# A nanobody against a sigma-70 factor

The target is a sigma-70 family RNA polymerase sigma factor from Alteromonadaceae.

Target sequence: MDELSDELLMKRYANGDFAAFETLYKRNKGGVYRYLLRQLKQQNLAEELFQEVWSAVIDSASNYQQSAKFTTWLYRIARNKVIDQHRHLKVVSTVMADHDQVEIEDSSQDAQDRNDPPNSTSVQNDTPQQAHERAIQAEAITHCLEKLPKHQLDSFLLREESGLSLNDIAQILDVGLEAAKSRLKTAYKNLRSCLNQRDIRLKP

Starting nanobody, numbered sequentially along the chain: QVQLQESGGGLVQPGGSLRLSCAASGDIFGILAVGWYRQSPGKQRELVATIGRRGRTTHVYSVKGRFTISRENAKNAWYLQMNSLKPEDTGVYYCHALSLSKLSSWGQGTQVTVSS

All structures and outcomes here are model predictions, and none has been checked by experiment.

## The CDR2 and CDR3 loops

What does R54A/R56V/S104F do to the starting design, our first parent? It is computed to be unfavorable. In the parent, binder Arg54 sits near the like-charged target Lys81, Arg56 rests against target Asp59, and Ser104 against target Phe18. The variant cannot be placed reliably, so any relief of charge repulsion is hidden, and no single mutation can be blamed.

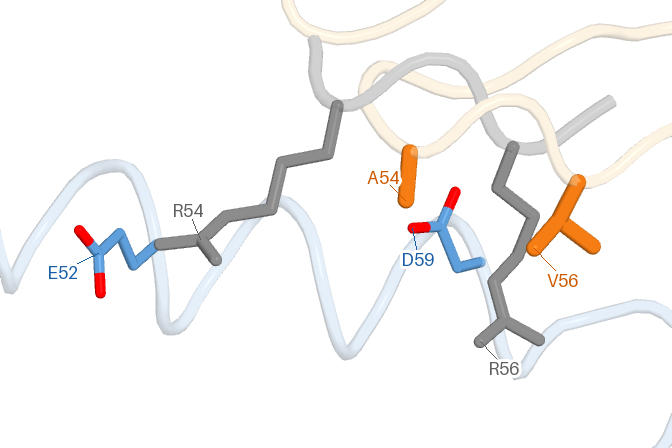
R54A and R56V near target Glu52 and Asp59, with old side chains gray, new ones orange and target residues blue. Dashes in these pictures mark polar contacts in a single prediction; the description keeps to bonds found in a majority of the models.

How does S101R fare in CDR3? Predicted binding is essentially unchanged. Binder Ser101 has no stable partner, while arginine brings a backbone hydrogen bond to target Asn119. That bond appears insufficient here, and the parent stays.

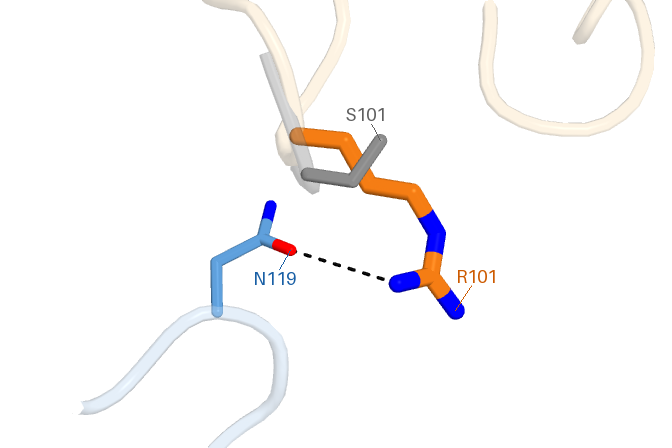
S101R beside target Asn119.

What about G30T/A33K/R56K? This is a predicted loss. Binder Gly30 and Ala33 only graze target Gln51 and Ile58, respectively, and Arg56 lies against target Asp59. Enlarging the small CDR1 residues might crowd the interface, but the variant's position is too uncertain to tell.

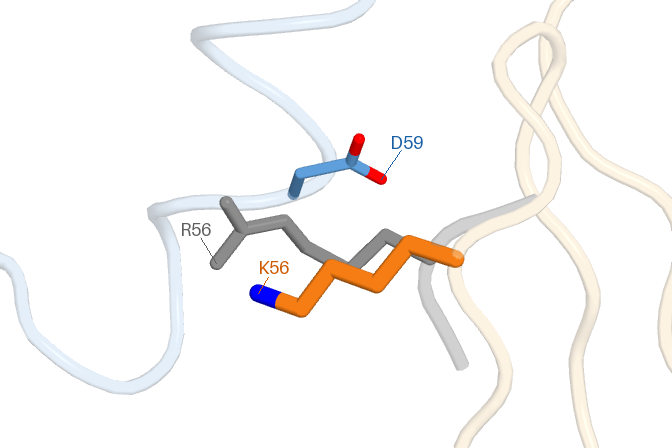
R56K beside target Asp59.

And S104N alone? It is predicted to bind worse. Binder Ser104 lies against target Phe18, and with asparagine no dependable complex emerges. A larger polar group may sit poorly beside that ring.

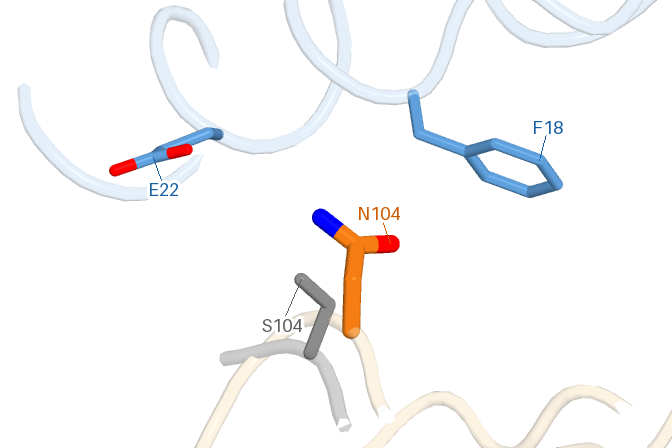
S104N near target Phe18 and Glu22.

## CDR1 and the surface around target Gln51

What follows from F29H? It is a predicted gain, and becomes the parent. Both phenylalanine and histidine at binder position 29 merely brush target Gln51, so the contacts do not explain the difference.

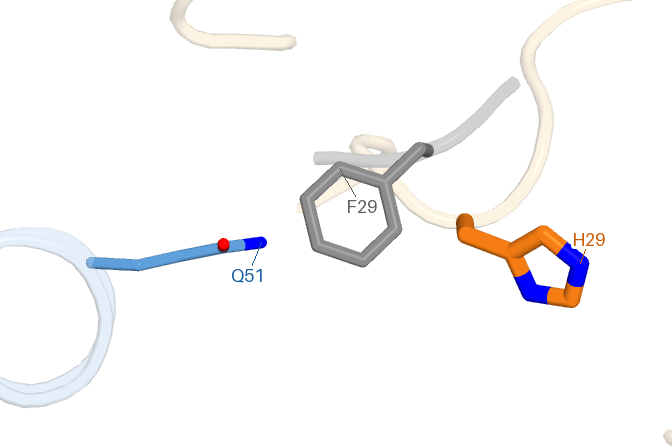
F29H beside target Gln51.

How does the new parent take G30V/L98P/L100F? The result is a large predicted loss, with no trustworthy placement. Binder Gly30 skims target Gln51, but the leucines are deeply involved: Leu98 meets target Tyr13, Phe18, Phe21 and Ile58, and Leu100 meets target Tyr25, Phe50, Gln51 and Trp54. Proline could distort CDR3 and phenylalanine could overfill its site, though neither is tested alone.

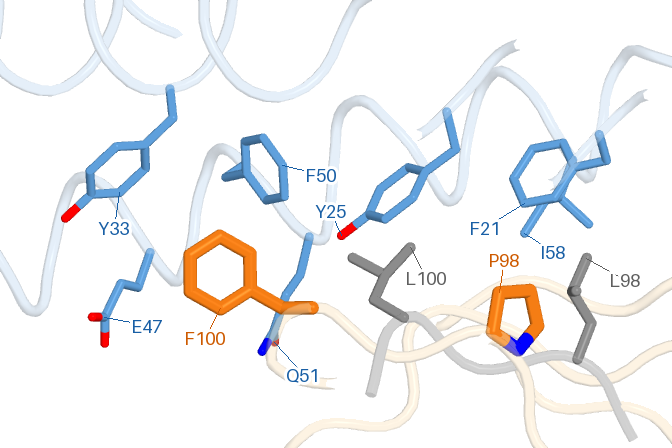
L98P and L100F among target residues including Phe21, Tyr25, Phe50 and Ile58.

What happens with H29W/A33E/G52T? The combination is computed to be favorable, and all three mutations carry forward. Binder Trp29 lies against target Glu47 and Gln51, where histidine hardly reached. Thr52 hydrogen-bonds to target Asp59, which glycine only grazed, while Glu33 makes just light contact. Binder Arg56 trades packing on target Asp59 for a hydrogen bond to Ser62. The broader ring and new hydroxyl are plausible contributors, but the credit is shared.

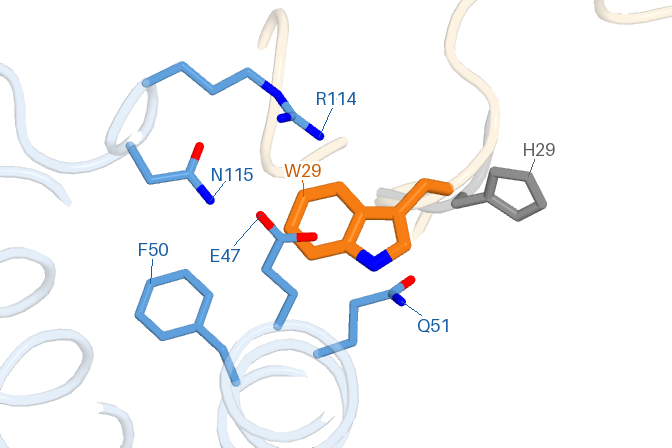
H29W near target Glu47, Phe50 and Gln51, with the old binder laid onto the new pose.

Where does W29F/R53G/S104N lead? It is predicted to bind much worse, and its position is unresolved. The mutations shrink binder Trp29 and strip away the Arg53 side chain, both of which lean on target Gln51. They also repeat S104N, earlier a predicted loss by itself, at a position now just brushing target Glu22.

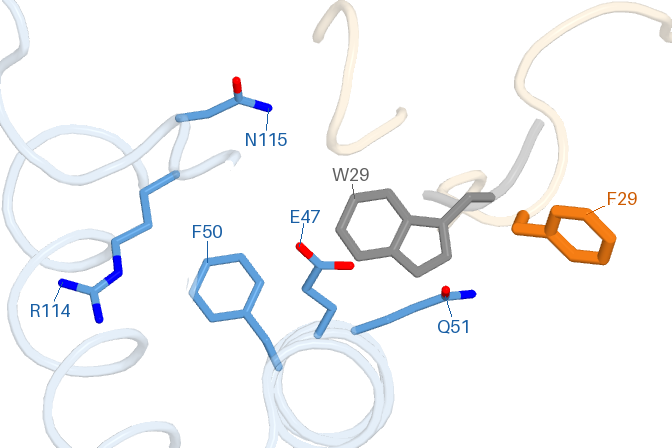
W29F near target Glu47, Phe50 and Gln51.

## The polar and charged contacts

What do you expect from R53K/R54H/L103F? It is computed to be unfavorable. Binder Lys53 forms a salt bridge with target Glu52 and a hydrogen bond to Gln51, where arginine simply packed. His54 hydrogen-bonds to target Glu52 and Ser55, and Phe103 adds target Phe21 and Lys26 to leucine's contacts. However, binder Arg54's salt bridge with target Asp59 disappears, as do hydrogen bonds from binder Arg56 to target Ser62 and from the Leu100 backbone to target Tyr25. Those losses may outweigh the additions.

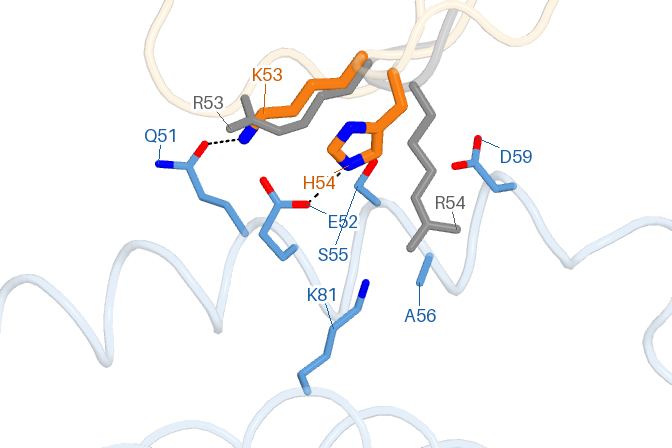
R53K and R54H near target Gln51, Glu52, Ser55, Asp59 and Lys81.

How about W29Q/L32V/L103R? This is a large predicted loss, without a credible docked arrangement. Binder Trp29 gives up its ring beside target Gln51, Leu32 is shortened beside target Trp54 and Ile58, and Leu103 becomes charged beside target Glu22 and Tyr25. Reduced hydrophobic packing is a reasonable guess at the cause.

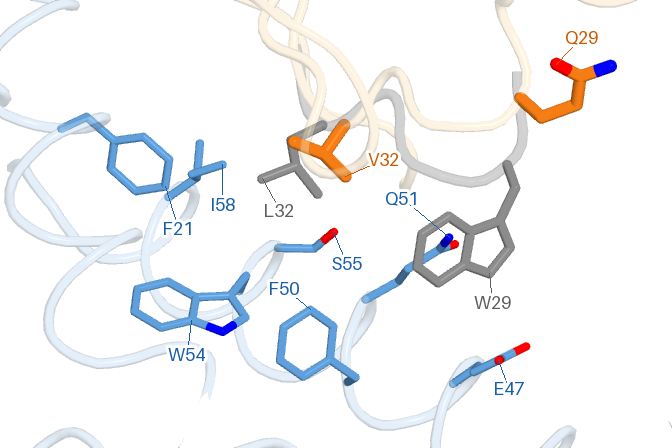
W29Q and L32V near target Gln51, Trp54 and Ile58.

What does S101R do on the present parent? This time it is a predicted gain, and is kept. Arginine again replaces an unengaged serine and brings the backbone hydrogen bond to target Asn119. Now, though, binder Trp29 also reaches target Pro118, and Thr52 meets target Ile58. The mutation's value seems to depend on the residues around it.

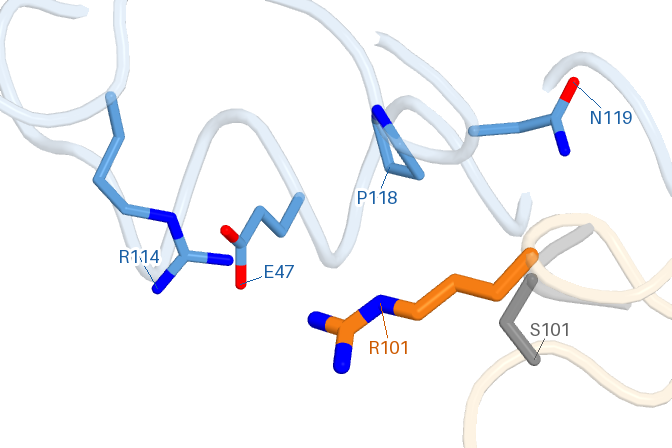
S101R near target Pro118 and Asn119.

## The hydrophobic face around target Trp54 and Phe21

What comes of L32M? The computed effect is about neutral, so the parent stays. Binder Met32 keeps leucine's contacts with target Trp54 and Ile58 and adds Gln51 and Ser55. Meanwhile, binder Trp29 exchanges target Pro118 for Phe50, and hydrogen bonds from binder Arg56 to target Asp59 and Arg101 to target Asn119 vanish. The changes may cancel.

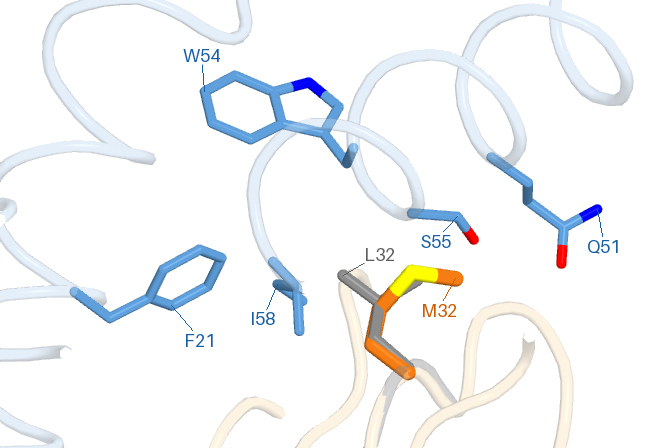
L32M among target Gln51, Trp54, Ser55 and Ile58.

And the combination L32M/R56K/L103Y? It is predicted to bind better, and becomes the parent. Binder Met32 spreads as before. Lys56 retains arginine's hold on target Asp59 and adds a hydrogen bond to Ser62. Tyr103 keeps leucine's contacts with target Glu22 and Tyr25 and extends to Lys26. Binder Leu98 and Leu100 gain aromatic contacts, although backbone hydrogen bonds to target Tyr25 and Asn119 are lost. Since L32M alone was neutral, the gain probably needs one or both of the other mutations.

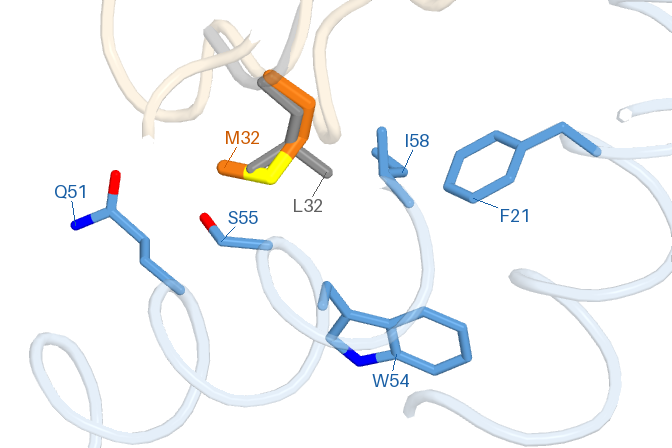
L32M near target Phe21, Gln51, Trp54, Ser55 and Ile58.

How does G30R/L98G/R101W turn out? It is computed to be strongly unfavorable. The backbone hydrogen bond from binder Gly30 to target Gln51 goes, as does Leu98's packing against target Tyr13, Phe18 and Phe21. The nanobody docks differently: Arg30 pairs with target Glu160, and Trp101, replacing a lightly engaged arginine, settles among target Ile141, Leu145, Phe156 and Leu157. These contacts evidently do not compensate for the original ones.

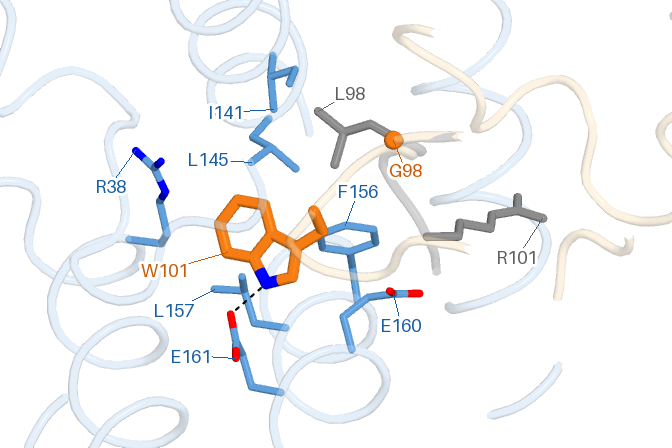
L98G and R101W with target residues including Leu145, Phe156 and Glu160, the old binder laid onto the new pose.

What is the effect of T52N/R54F/K56R? Binding is predicted to be much worse, with no well-defined complex. All three of the parent's residues touch target Asp59, Thr52 and Lys56 through hydrogen bonds. Arginine served at binder position 56 in earlier parents, so suspicion falls more on altering Thr52 or removing Arg54's charge.

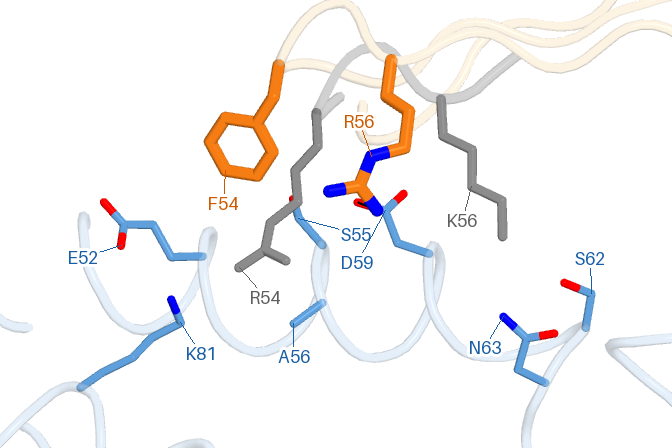
R54F and K56R near target Ser55, Asp59, Ser62 and Lys81.

What should we make of E33D/L98N/R101K? It brings a large predicted loss, and the placement is unreliable. Binder Glu33 and Arg101 touch the target only lightly, and both keep their charge. Asn98, however, puts a polar amide where leucine met target Tyr13, Phe18 and Phe21. That is a likely liability, though it is not isolated.

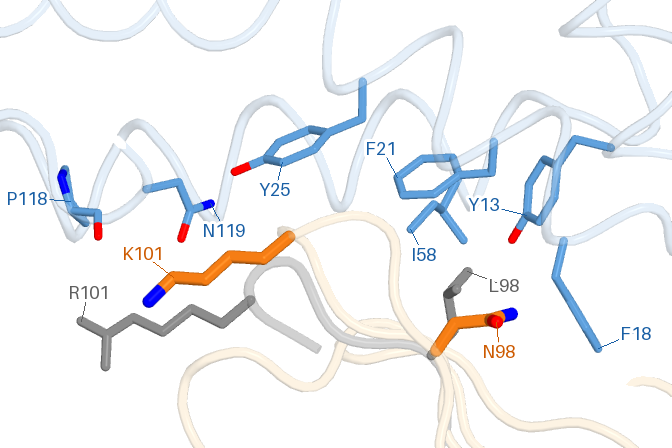
L98N and R101K near target Phe18, Phe21 and Asn119, with the variant laid onto the earlier design's pose.

What does E33Y do alone? It is predicted to bind far worse. Binder Glu33 only skirts target Tyr13, Phe18 and Ile58, whereas tyrosine presses against Phe18. Binder Arg54 gains a salt bridge with target Glu52 and Leu100 regains its backbone bond to target Tyr25, while Arg53 loses a hydrogen bond to target Ser55. The ring may displace its neighbors, but these contacts do not account for so large a loss.

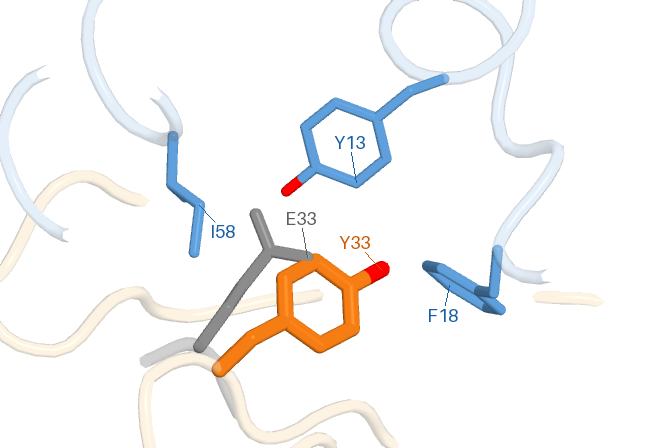
E33Y near target Tyr13, Phe18 and Ile58.

## The interface as a whole

The best design comes from the L32M/R56K/L103Y trial. It carries F29W/L32M/A33E/G52T/R56K/S101R/L103Y relative to the start, and is predicted to bind far better, with a confidently modelled interface.

Final sequence: QVQLQESGGGLVQPGGSLRLSCAASGDIWGIMEVGWYRQSPGKQRELVATITRRGKTTHVYSVKGRFTISRENAKNAWYLQMNSLKPEDTGVYYCHALSLRKYSSWGQGTQVTVSS

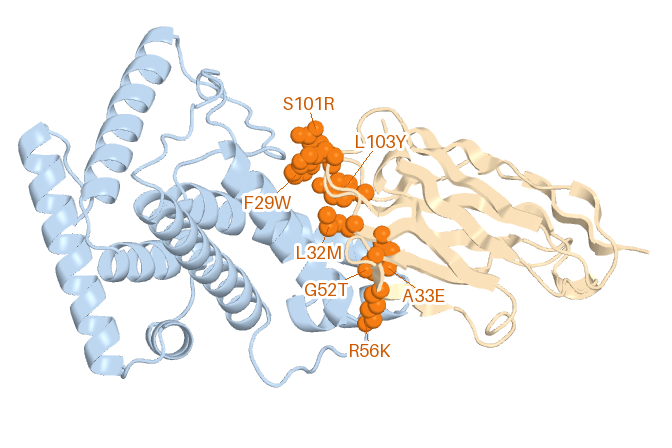
The final complex, with the target pale blue, the binder pale orange and side chains that differ from the start as orange spheres.

The predictions favor hydrophobic cover for the target's aromatic face: binder Leu98 against target Tyr13, Phe18 and Phe21, and binder Leu100 against target Phe21, Tyr25, Phe50 and Trp54. Binder Tyr37 and His96 also meet target Phe18. Around this core, they favor binder Trp29 by target Phe50 and Gln51, methionine or leucine at binder position 32 by target Trp54 and Ile58, and binder Tyr103 by target Tyr25 and Lys26.

The polar side suits hydrogen-bond donors. Binder Gly30 offers its backbone to target Gln51, Arg53 bonds to target Ser55, and Thr52 and Lys56 hold target Asp59. Binder Arg101 helps in the right context, and Arg54 is worth keeping despite nearby target Lys81.

The clearest things to avoid, each tested alone, are tyrosine at binder position 33 and asparagine at 104. Replacing binder Gly30, Arg54, Leu98 or Leu100 also always accompanies a predicted loss, though only in combinations.